Reshaping a nanobody against a bacterial copper-binding protein

The target was a copper-binding protein from Acidobacteriota, or possibly one domain of it. The site lay mostly on beta strands, where acidic side chains were interspersed with polar and hydrophobic ones.

Target sequence: MTRRACATVLLVALALTGISGHEKFKIVGSIVTVHATQLDVKAVDGATYEIDMNETMQVMQGLKKLPQSVLRPGLQVTVDALGHDMFDLEAVLVTLQQK

Starting nanobody sequence: QVQLVESGGGLVQAGGSLRLSCAASGYTISDYSMGWFRQAPGKEREGVAAMHYSGGGALYADSVKGRFTISRDKGKNTVYLQMDSLKPEDTATYYCAAGLRPSGRGRYDQWGQGTQVTVSS

Backbone model:
């Protein structure tokens, strides 16, 4: 259900619990570009999110930890991020869709 | 090297509309992500709307979704914020911002001087 996947973004927003100034976001989509300190993800809602990243960001596929170097355009991912709002996101975990 | 000049702010009655413009000059880099931010006195600056440099759908803060629309005129290097159904809570200084794609930290590194929007009840 594609509109149902767009509801996933709304569900993450509805799960906002008042953490002082920082909120949790879950972005589901495909990688557009991998920069040195930024990951761009086109979400299922059609928007492209610019998400900061650093060397502490974890990459997982299933239970397997992977190096960040596996990230490339076209991969389907779920990004767990923290931010003050959706315009200031830092990725903490990237989960690759299994194939 | 990029200069951003906002215009279109002013005083408006609740329920009214305003259109903000942000003209970019010195724009020699083909792609910038563009955003609108606002700050009310005593509050932290918050994001309002943004467009990714590669295109696609715009991002909106939940508080403005359905009322505000960001758009871009490629021929004029100008970004707009159409603000409809304005509320007193929208009163703030509005800033246009632009970011080079490899920035990462502080993605919006070019900022305008701001334009005041005041919504009276």
């Amino acid at each position: 259900m594609t509109r149902r996947a767009c509801a996933t973004v709304l569900l993450v927003a509805l799960a906002l619990t008042g953490i002082s100034g920082h909120e949790k976001f879950k972005i589901v989509g495909s990688i557009v570009t991998v920069h040195a300190t930024q990951l761009d993800v086109k979400a299922v809602d059609g928007a492209t999110y610019e998400i900061d990243m650093n060397e502490t960001m974890q990459v997982m596929q299933g239970l397997k930890k992977l190096p960040q170097s596996v990230l490339r355009p076209g991969l389907q991912v779920t990004v767990d991020a923290l931010g003050h709002d959706m315009f200031d996101l830092e990725a903490v975990l990237v989960t690759l869709q299994q194939k | 090297q990029v200069q951003l000049v906002e215009s279109g702010g002013g005083l408006v009655q609740a329920g009214g509309s305003l259109r903000l413009s942000c003209a970019a000059s010195g724009y020699t880099i083909s792609d910038y992500s563009m955003g609108w931010f606002r700050q009310a006195p005593g509050k932290e600056r918050e994001g309002v709307a943004a467009m990714h440099y590669s295109g696609g759908g715009a991002l909106y803060a939940d508080s403005v979704k359905g009322r505000f629309t960001i758009s871009r005129d490629k021929g004029k290097n100008t970004v707009y914020l159409q603000m409809d159904s304005l509320k007193p809570e929208d009163t703030a200084t509005y800033y246009c911002a632009a970011g080079l794609r490899p920035s990462g930290r502080g993605r919006y590194d070019q900022w305008g001087q701001g334009t005041q929007v005041t919504v009276s009840s």

All structures and binding outcomes here were computed, with no affinity measurement behind them. Residues are numbered sequentially along each chain, not by an antibody scheme, and every substitution was in the binder.

In the starting model, the binder's CDR1 loop hydrogen-bonded through Ser33 to target Glu50. CDR2 lay across the strands, its Leu59 resting against target Ala47, Tyr49, Met86 and Phe87. CDR3 contributed Arg101 and Arg107, while the framework reached target His84 and Asp85. This design served as the first lead.

The variant combining histidine 52 to asparagine, tyrosine 53 to serine, glycine 57 to arginine and arginine 101 to leucine was predicted to lose much of its affinity. It could not be placed reliably on the target. In the lead, His52 and Tyr53 had hydrogen-bonded to target Asp40, Gly57 had paired with the backbone of target Gly46, and Arg101 had leaned on target His35. Shorter side chains may have fallen short of Asp40, but no single substitution could be blamed.

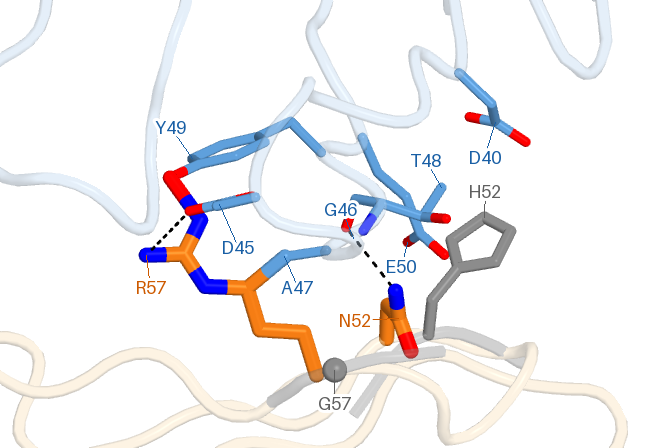
Histidine 52 to asparagine and glycine 57 to arginine near target Asp40, Gly46 and Glu50, with old side chains gray, new ones orange and target residues blue. Each close-up shows one of several predicted models, with close polar atoms joined by dashes; the text counts only contacts that most of the models share.

The sequence containing histidine 52 to tyrosine, alanine 58 to leucine, leucine 100 to alanine and arginine 105 to lysine bound more tightly in the prediction. Tyr52 in CDR2 kept the histidine's contacts with target Asp40, Thr48 and Glu50, and also reached target Val32 and hydrogen-bonded to target Thr33. Binder Tyr53 lost its bond to Asp40, and Gly57 switched backbone partners from target Gly46 to Thr48. Leu58 only grazed the target, and Ala100 and Lys105 made no lasting contact. The longer, hydroxyl-tipped ring was the likeliest contributor, though it was not tested alone. All four substitutions passed into the new lead.

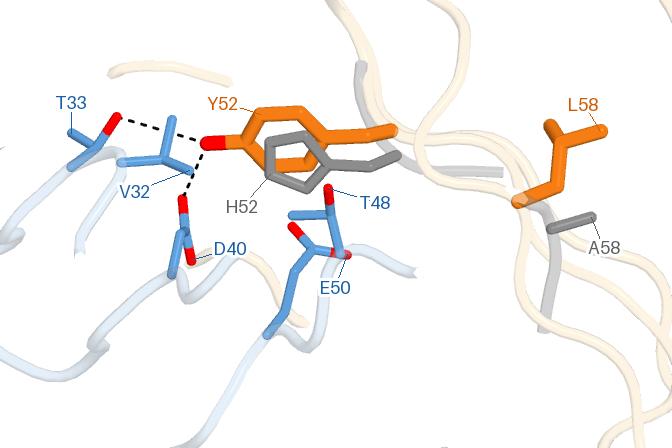
Histidine 52 to tyrosine and alanine 58 to leucine, with target Val32, Thr33, Asp40, Thr48 and Glu50.

Serine 33 to asparagine, tyrosine 52 to tryptophan, leucine 59 to isoleucine and arginine 101 to lysine together left a much weaker predicted binder, with no dependable placement. Each altered a contact, including a salt bridge that Arg101 now made with target Glu50. Even related side chains differ in reach and branching, and any of these could have spoiled the fit.

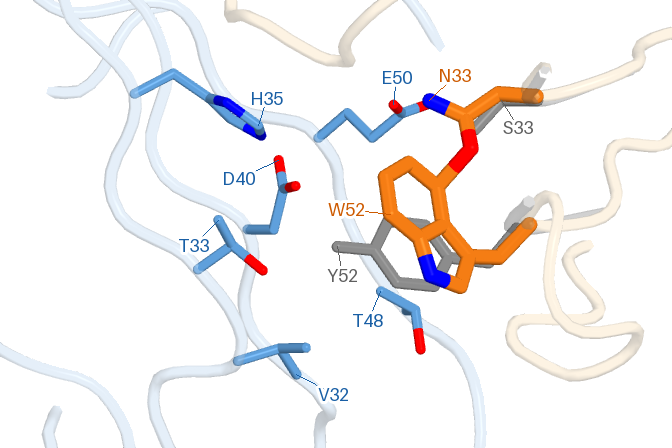
Tyrosine 52 to tryptophan and serine 33 to asparagine, superimposed on the lead's pose near target Thr33, Asp40 and Glu50.

When leucine 58 to tyrosine and arginine 101 to glutamate were applied, predicted binding went down. Position 58 stayed peripheral, but Glu101 in CDR3 lost the arginine's contact with target His35 and its salt bridge to target Glu50. A negative charge near an acidic surface was a plausible cause, although the pair was not separated. The lead was retained.

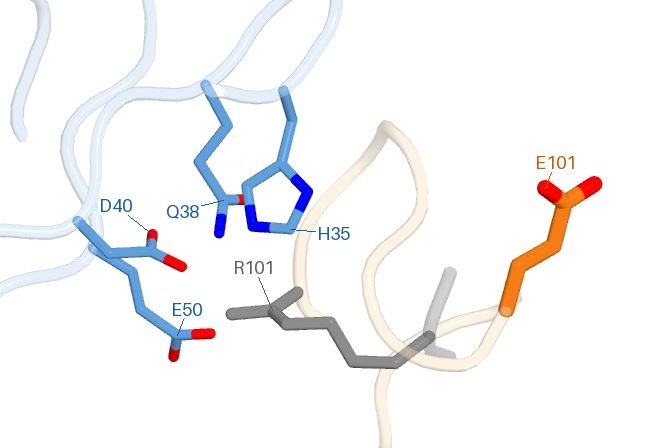
Arginine 101 to glutamate beside target His35, Gln38, Asp40 and Glu50.

With serine 33 to threonine, computed binding stayed about level. Threonine preserved the hydroxyl and its hydrogen bond to target Glu50, and fitted more closely against that residue. The extra methyl group was evidently tolerated without clear benefit, so the lead kept serine.

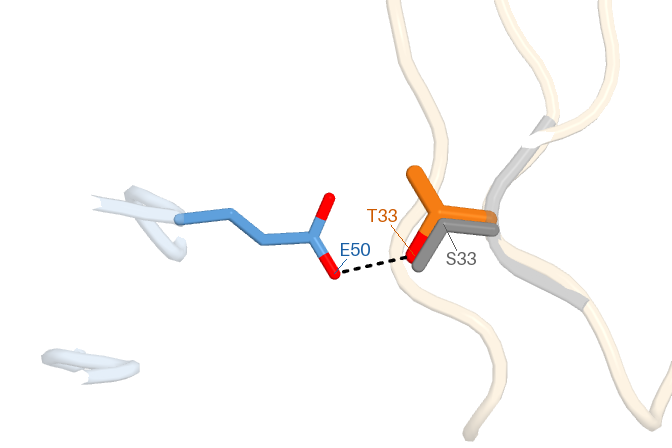
Serine 33 to threonine beside target Glu50.

The variant carrying glycine 57 to leucine, arginine 101 to tyrosine, glycine 104 to glutamate and arginine 107 to valine lost predicted affinity heavily, and its position on the target was uncertain. It removed two positive charges from CDR3 and added a negative one, probably a poor match for this acidic site. It also added bulk where Gly57 met the backbone of target Thr48.

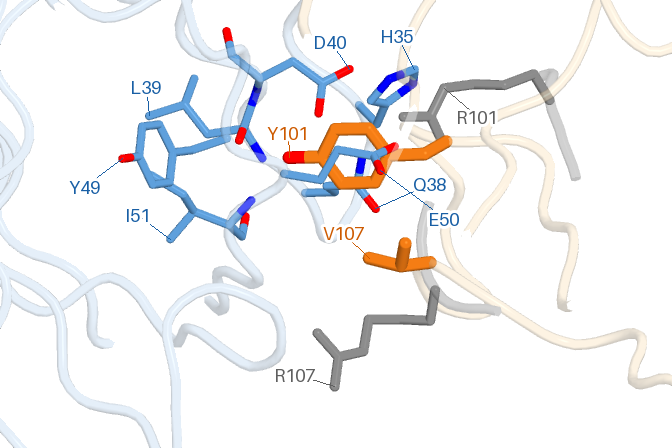
Arginine 101 to tyrosine and arginine 107 to valine, overlaid on the lead's pose near target His35, Gln38 and Glu50.

The sequence containing arginine 107 to phenylalanine was predicted to bind far more loosely, and yielded no trustworthy complex. Arg107 had only brushed target Gln38, Asp52 and Phe87, so its contacts in this lead did not explain so large a loss. Its charge may have mattered near the target's carboxylates, which a phenyl ring cannot complement.

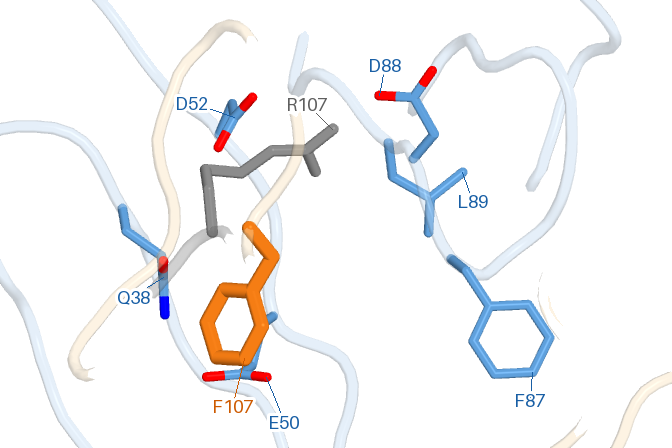
Arginine 107 to phenylalanine, placed on the lead's pose among target Gln38, Glu50, Asp52, Phe87 and Asp88.

Serine 54 to leucine made the nanobody a stronger predicted binder. The CDR2 serine had no persistent contact, whereas leucine lightly met target Val32 and Thr33. It may have covered a little nonpolar surface at the edge of the patch occupied by binder Tyr52. Leu54 joined the current lead.

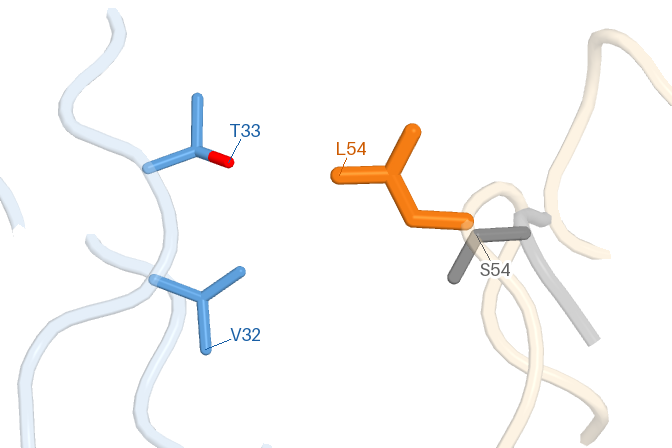
Serine 54 to leucine beside target Val32 and Thr33.

When serine 33 to alanine was applied, modelled binding fell steeply and no reliable arrangement emerged. Alanine is serine without its hydroxyl, so it could not hydrogen-bond to target Glu50. Together with the tolerance of threonine, this pointed to the hydroxyl as the important feature.

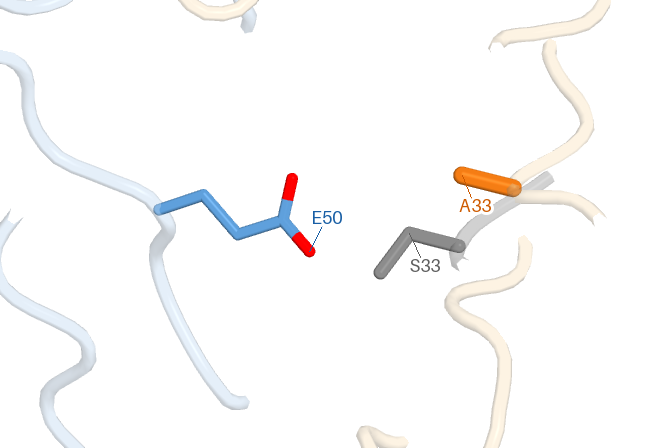
Serine 33 to alanine next to target Glu50.

For serine 33 to glutamate, predicted binding dropped sharply, and the binder's placement was unresolved. A small hydrogen-bond donor had been exchanged for a longer carboxylate, which would be expected to repel target Glu50.

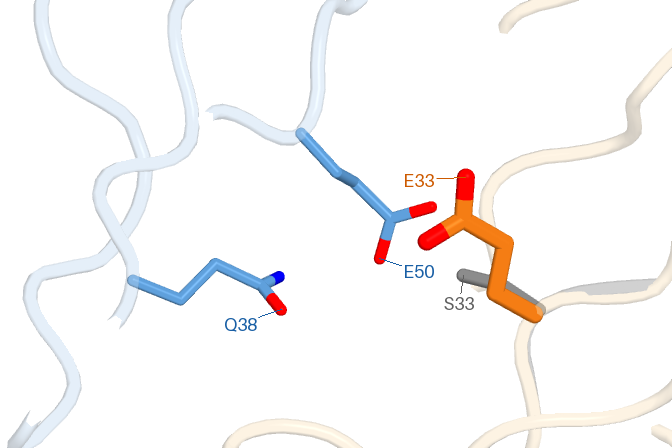
Serine 33 to glutamate, superimposed on the lead's pose near target Gln38 and Glu50.

The variant with glycine 57 to serine and glycine 106 to serine gained predicted affinity. Gly57 had offered only its backbone to target Thr48, whereas Ser57 hydrogen-bonded to both the backbone and the side chain of that residue. Ser106 in CDR3 lost the glycine's faint contact with target Asp52. The contacts suggested Ser57 as the source of the gain, but Ser106 could have influenced the loop's shape. Both were carried forward.

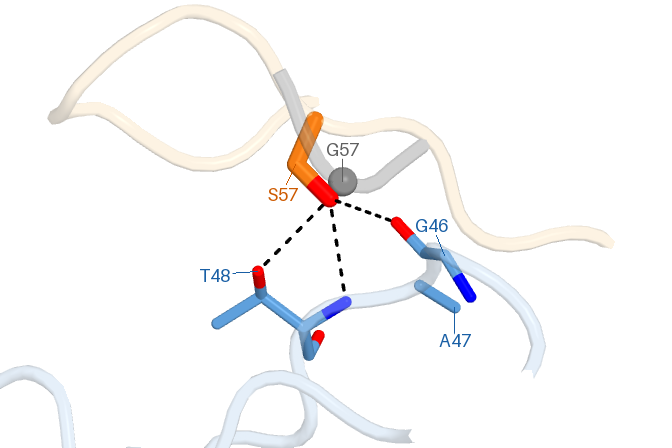
Glycine 57 to serine alongside target Gly46, Ala47 and Thr48.

The sequence containing aspartate 31 to threonine, serine 33 to aspartate, tyrosine 52 to histidine and serine 57 to glycine bound far more loosely by prediction, without a credible docking position. Asp31 had made no stable contact. The other substitutions put a carboxylate beside target Glu50 and removed the hydroxyls serving target Thr33 and Thr48. Since the starting design had docked with His52 and Gly57, Asp33 was the chief suspect.

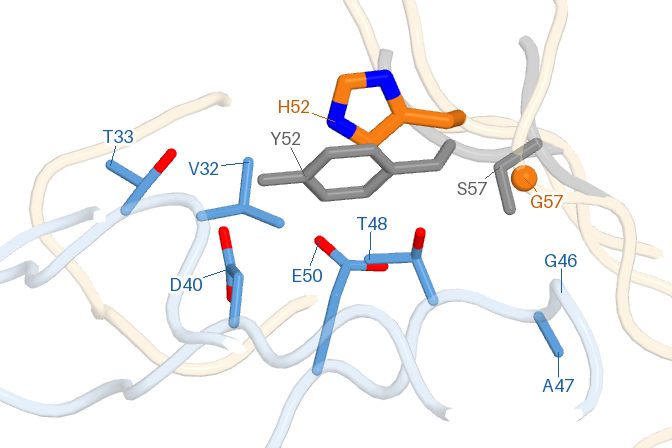
Tyrosine 52 to histidine and serine 57 to glycine, overlaid on the lead's pose near target Thr33, Asp40 and Thr48.

Threonine 28 to serine, combined with serine 33 to aspartate, tyrosine 52 to histidine and serine 57 to glycine, also left a far weaker predicted binder that could not be positioned with confidence. Thr28 in CDR1 had no regular target partner. The repeated result implicated the three shared substitutions without distinguishing among them.

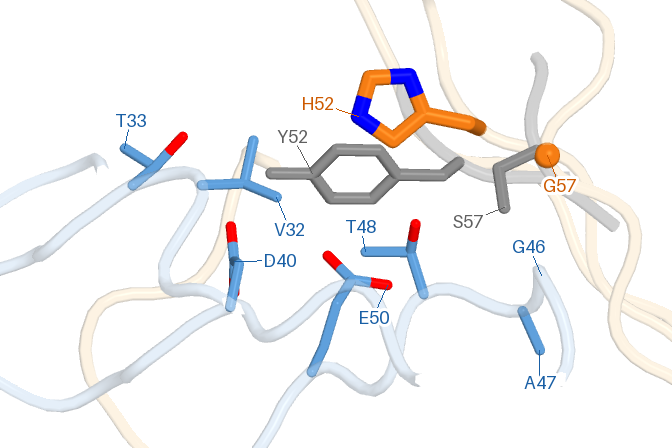
Tyrosine 52 to histidine and serine 57 to glycine, set on the lead's pose with target Val32, Asp40, Thr48 and Glu50.

When serine 57 to tyrosine was applied, computed binding went down greatly, leaving no well-defined complex. Tyrosine has a hydroxyl, but carries it at the far end of a ring. It probably could neither reproduce serine's short-range bonds to target Thr48 nor fit so close to the strand.

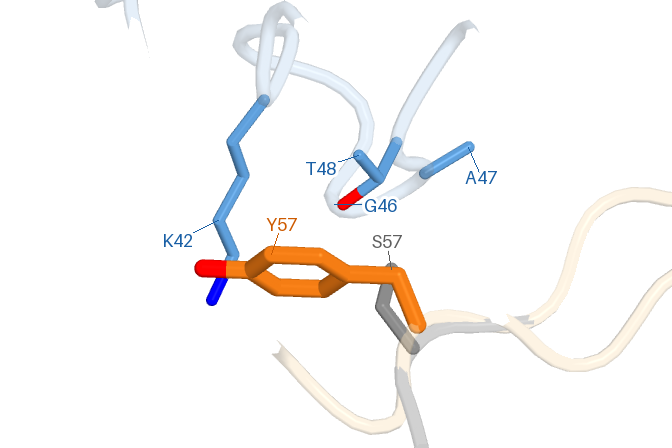
Serine 57 to tyrosine, placed on the lead's pose near target Lys42, Gly46, Ala47 and Thr48.

With tyrosine 52 to phenylalanine, serine 57 to tyrosine, arginine 101 to lysine and arginine 107 to methionine, predicted binding fell a long way and the docking was again uncertain. Tyr57 alone had already been damaging, and Phe52 lacked the hydroxyl for target Thr33 and Asp40. In the current lead, moreover, Arg101 had disengaged while Arg107 had settled in, forming salt bridges with target Asp52 and Asp88 and hydrogen bonds to the backbone of target Glu50, Phe87 and Leu89. Methionine could not supply that polar network.

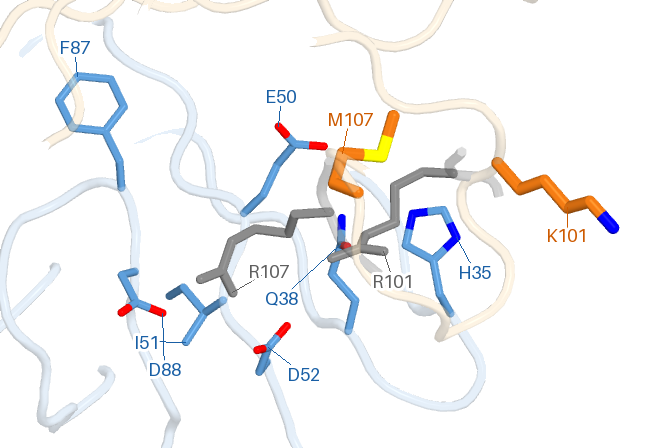
Arginine 107 to methionine and arginine 101 to lysine, superimposed on the lead's pose near target His35, Glu50, Asp52 and Asp88.

The arginine 101 to asparagine variant roughly kept its predicted affinity. Arg101 no longer held a steady contact, and asparagine merely skimmed target His35. A positive charge here thus seemed dispensable in this lead, although a neutral replacement said little about the earlier glutamate. The lead was unchanged.

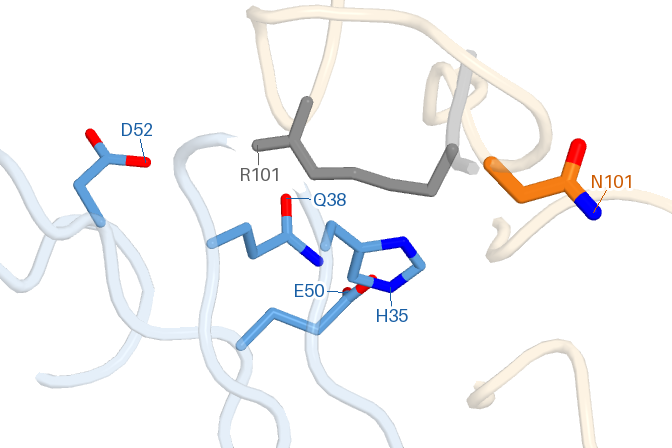
Arginine 101 to asparagine near target His35, Gln38, Glu50 and Asp52.

The sequence containing tyrosine 52 to threonine was expected to bind much more loosely, and its placement was unreliable. Threonine retained a hydroxyl but probably lacked the reach to bond with target Thr33 and Asp40, and it had no ring to cover target Val32, Thr48 and Glu50.

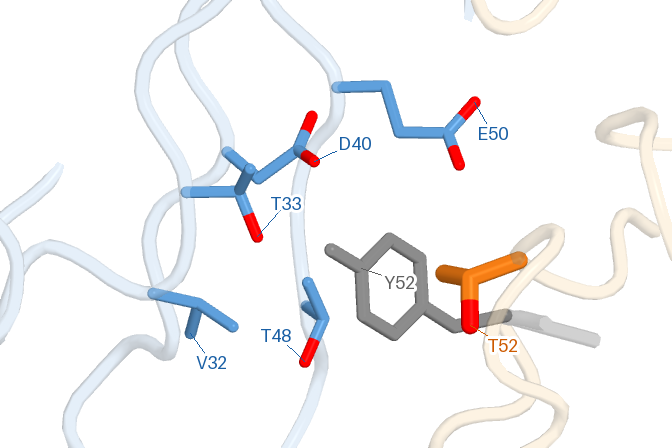
Tyrosine 52 to threonine with target Val32, Thr33, Asp40, Thr48 and Glu50.

Tyrosine 52 to tryptophan with leucine 54 to tryptophan left a far weaker binder in the prediction, with no convincing fit. Two large indole rings may have crowded the surface around target Val32 and Thr33, and Trp52 lacked tyrosine's hydroxyl. Their separate effects were unknown.

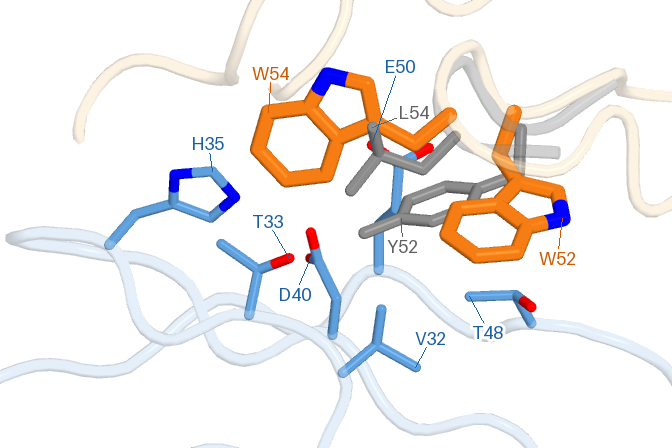
Tyrosine 52 to tryptophan and leucine 54 to tryptophan, overlaid on the lead's pose near target Val32, Thr33 and Asp40.

When tyrosine 52 to aspartate was applied, predicted binding declined steeply, and no dependable complex formed in the model. Aspartate gave up the ring and brought a negative charge close to target Asp40 and Glu50, so lost packing and repulsion probably acted together.

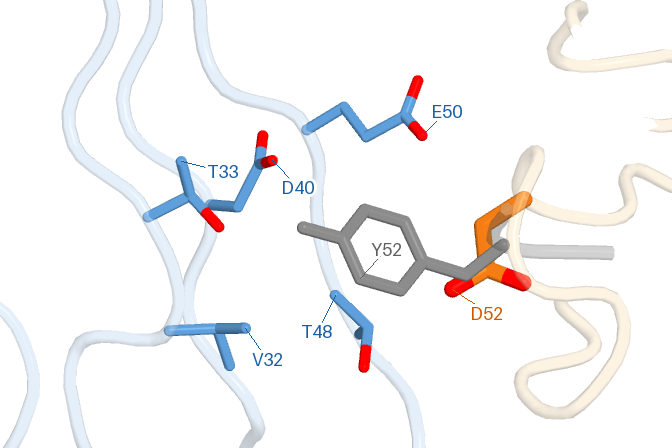
Tyrosine 52 to aspartate among target Val32, Thr33, Asp40, Thr48 and Glu50.

The best design overall was the lead established by the serines at positions 57 and 106. It also carried Tyr52, Leu54, Leu58, Ala100 and Lys105. It was predicted to bind far better than the starting nanobody, although confidence in its modelled interface was only moderate.

Final sequence: QVQLVESGGGLVQAGGSLRLSCAASGYTISDYSMGWFRQAPGKEREGVAAMYYLGGSLLYADSVKGRFTISRDKGKNTVYLQMDSLKPEDTATYYCAAGARPSGKSRYDQWGQGTQVTVSS

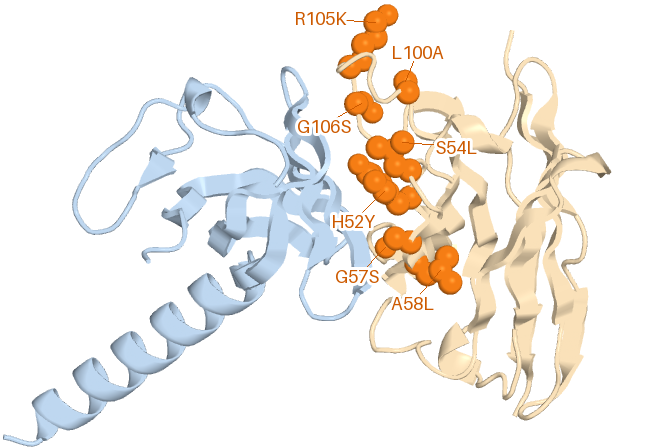
The final complex, with the target pale blue, the binder pale orange and side chains that differ from the start as orange spheres.

For this target, the predictions favored a small hydroxyl side chain, serine or threonine, at binder position 33 to engage target Glu50. They favored tyrosine at 52, spanning target Val32, Thr33, Asp40, Thr48 and Glu50, with leucine nearby at 54. Serine suited position 57 against target Thr48, and arginine suited 107 between target Asp52 and Asp88. Binder Phe37, Ala50 and Leu59 supplied nonpolar contact with target Phe87, though none was varied alone. Position 101 accepted a neutral polar residue in the final design. The predictions argued against removing the hydroxyl at 33, placing acidic residues at 33 or 52, exchanging the ring at 52 for a short side chain, adding bulk at 57, and replacing Arg107 with a hydrophobic residue.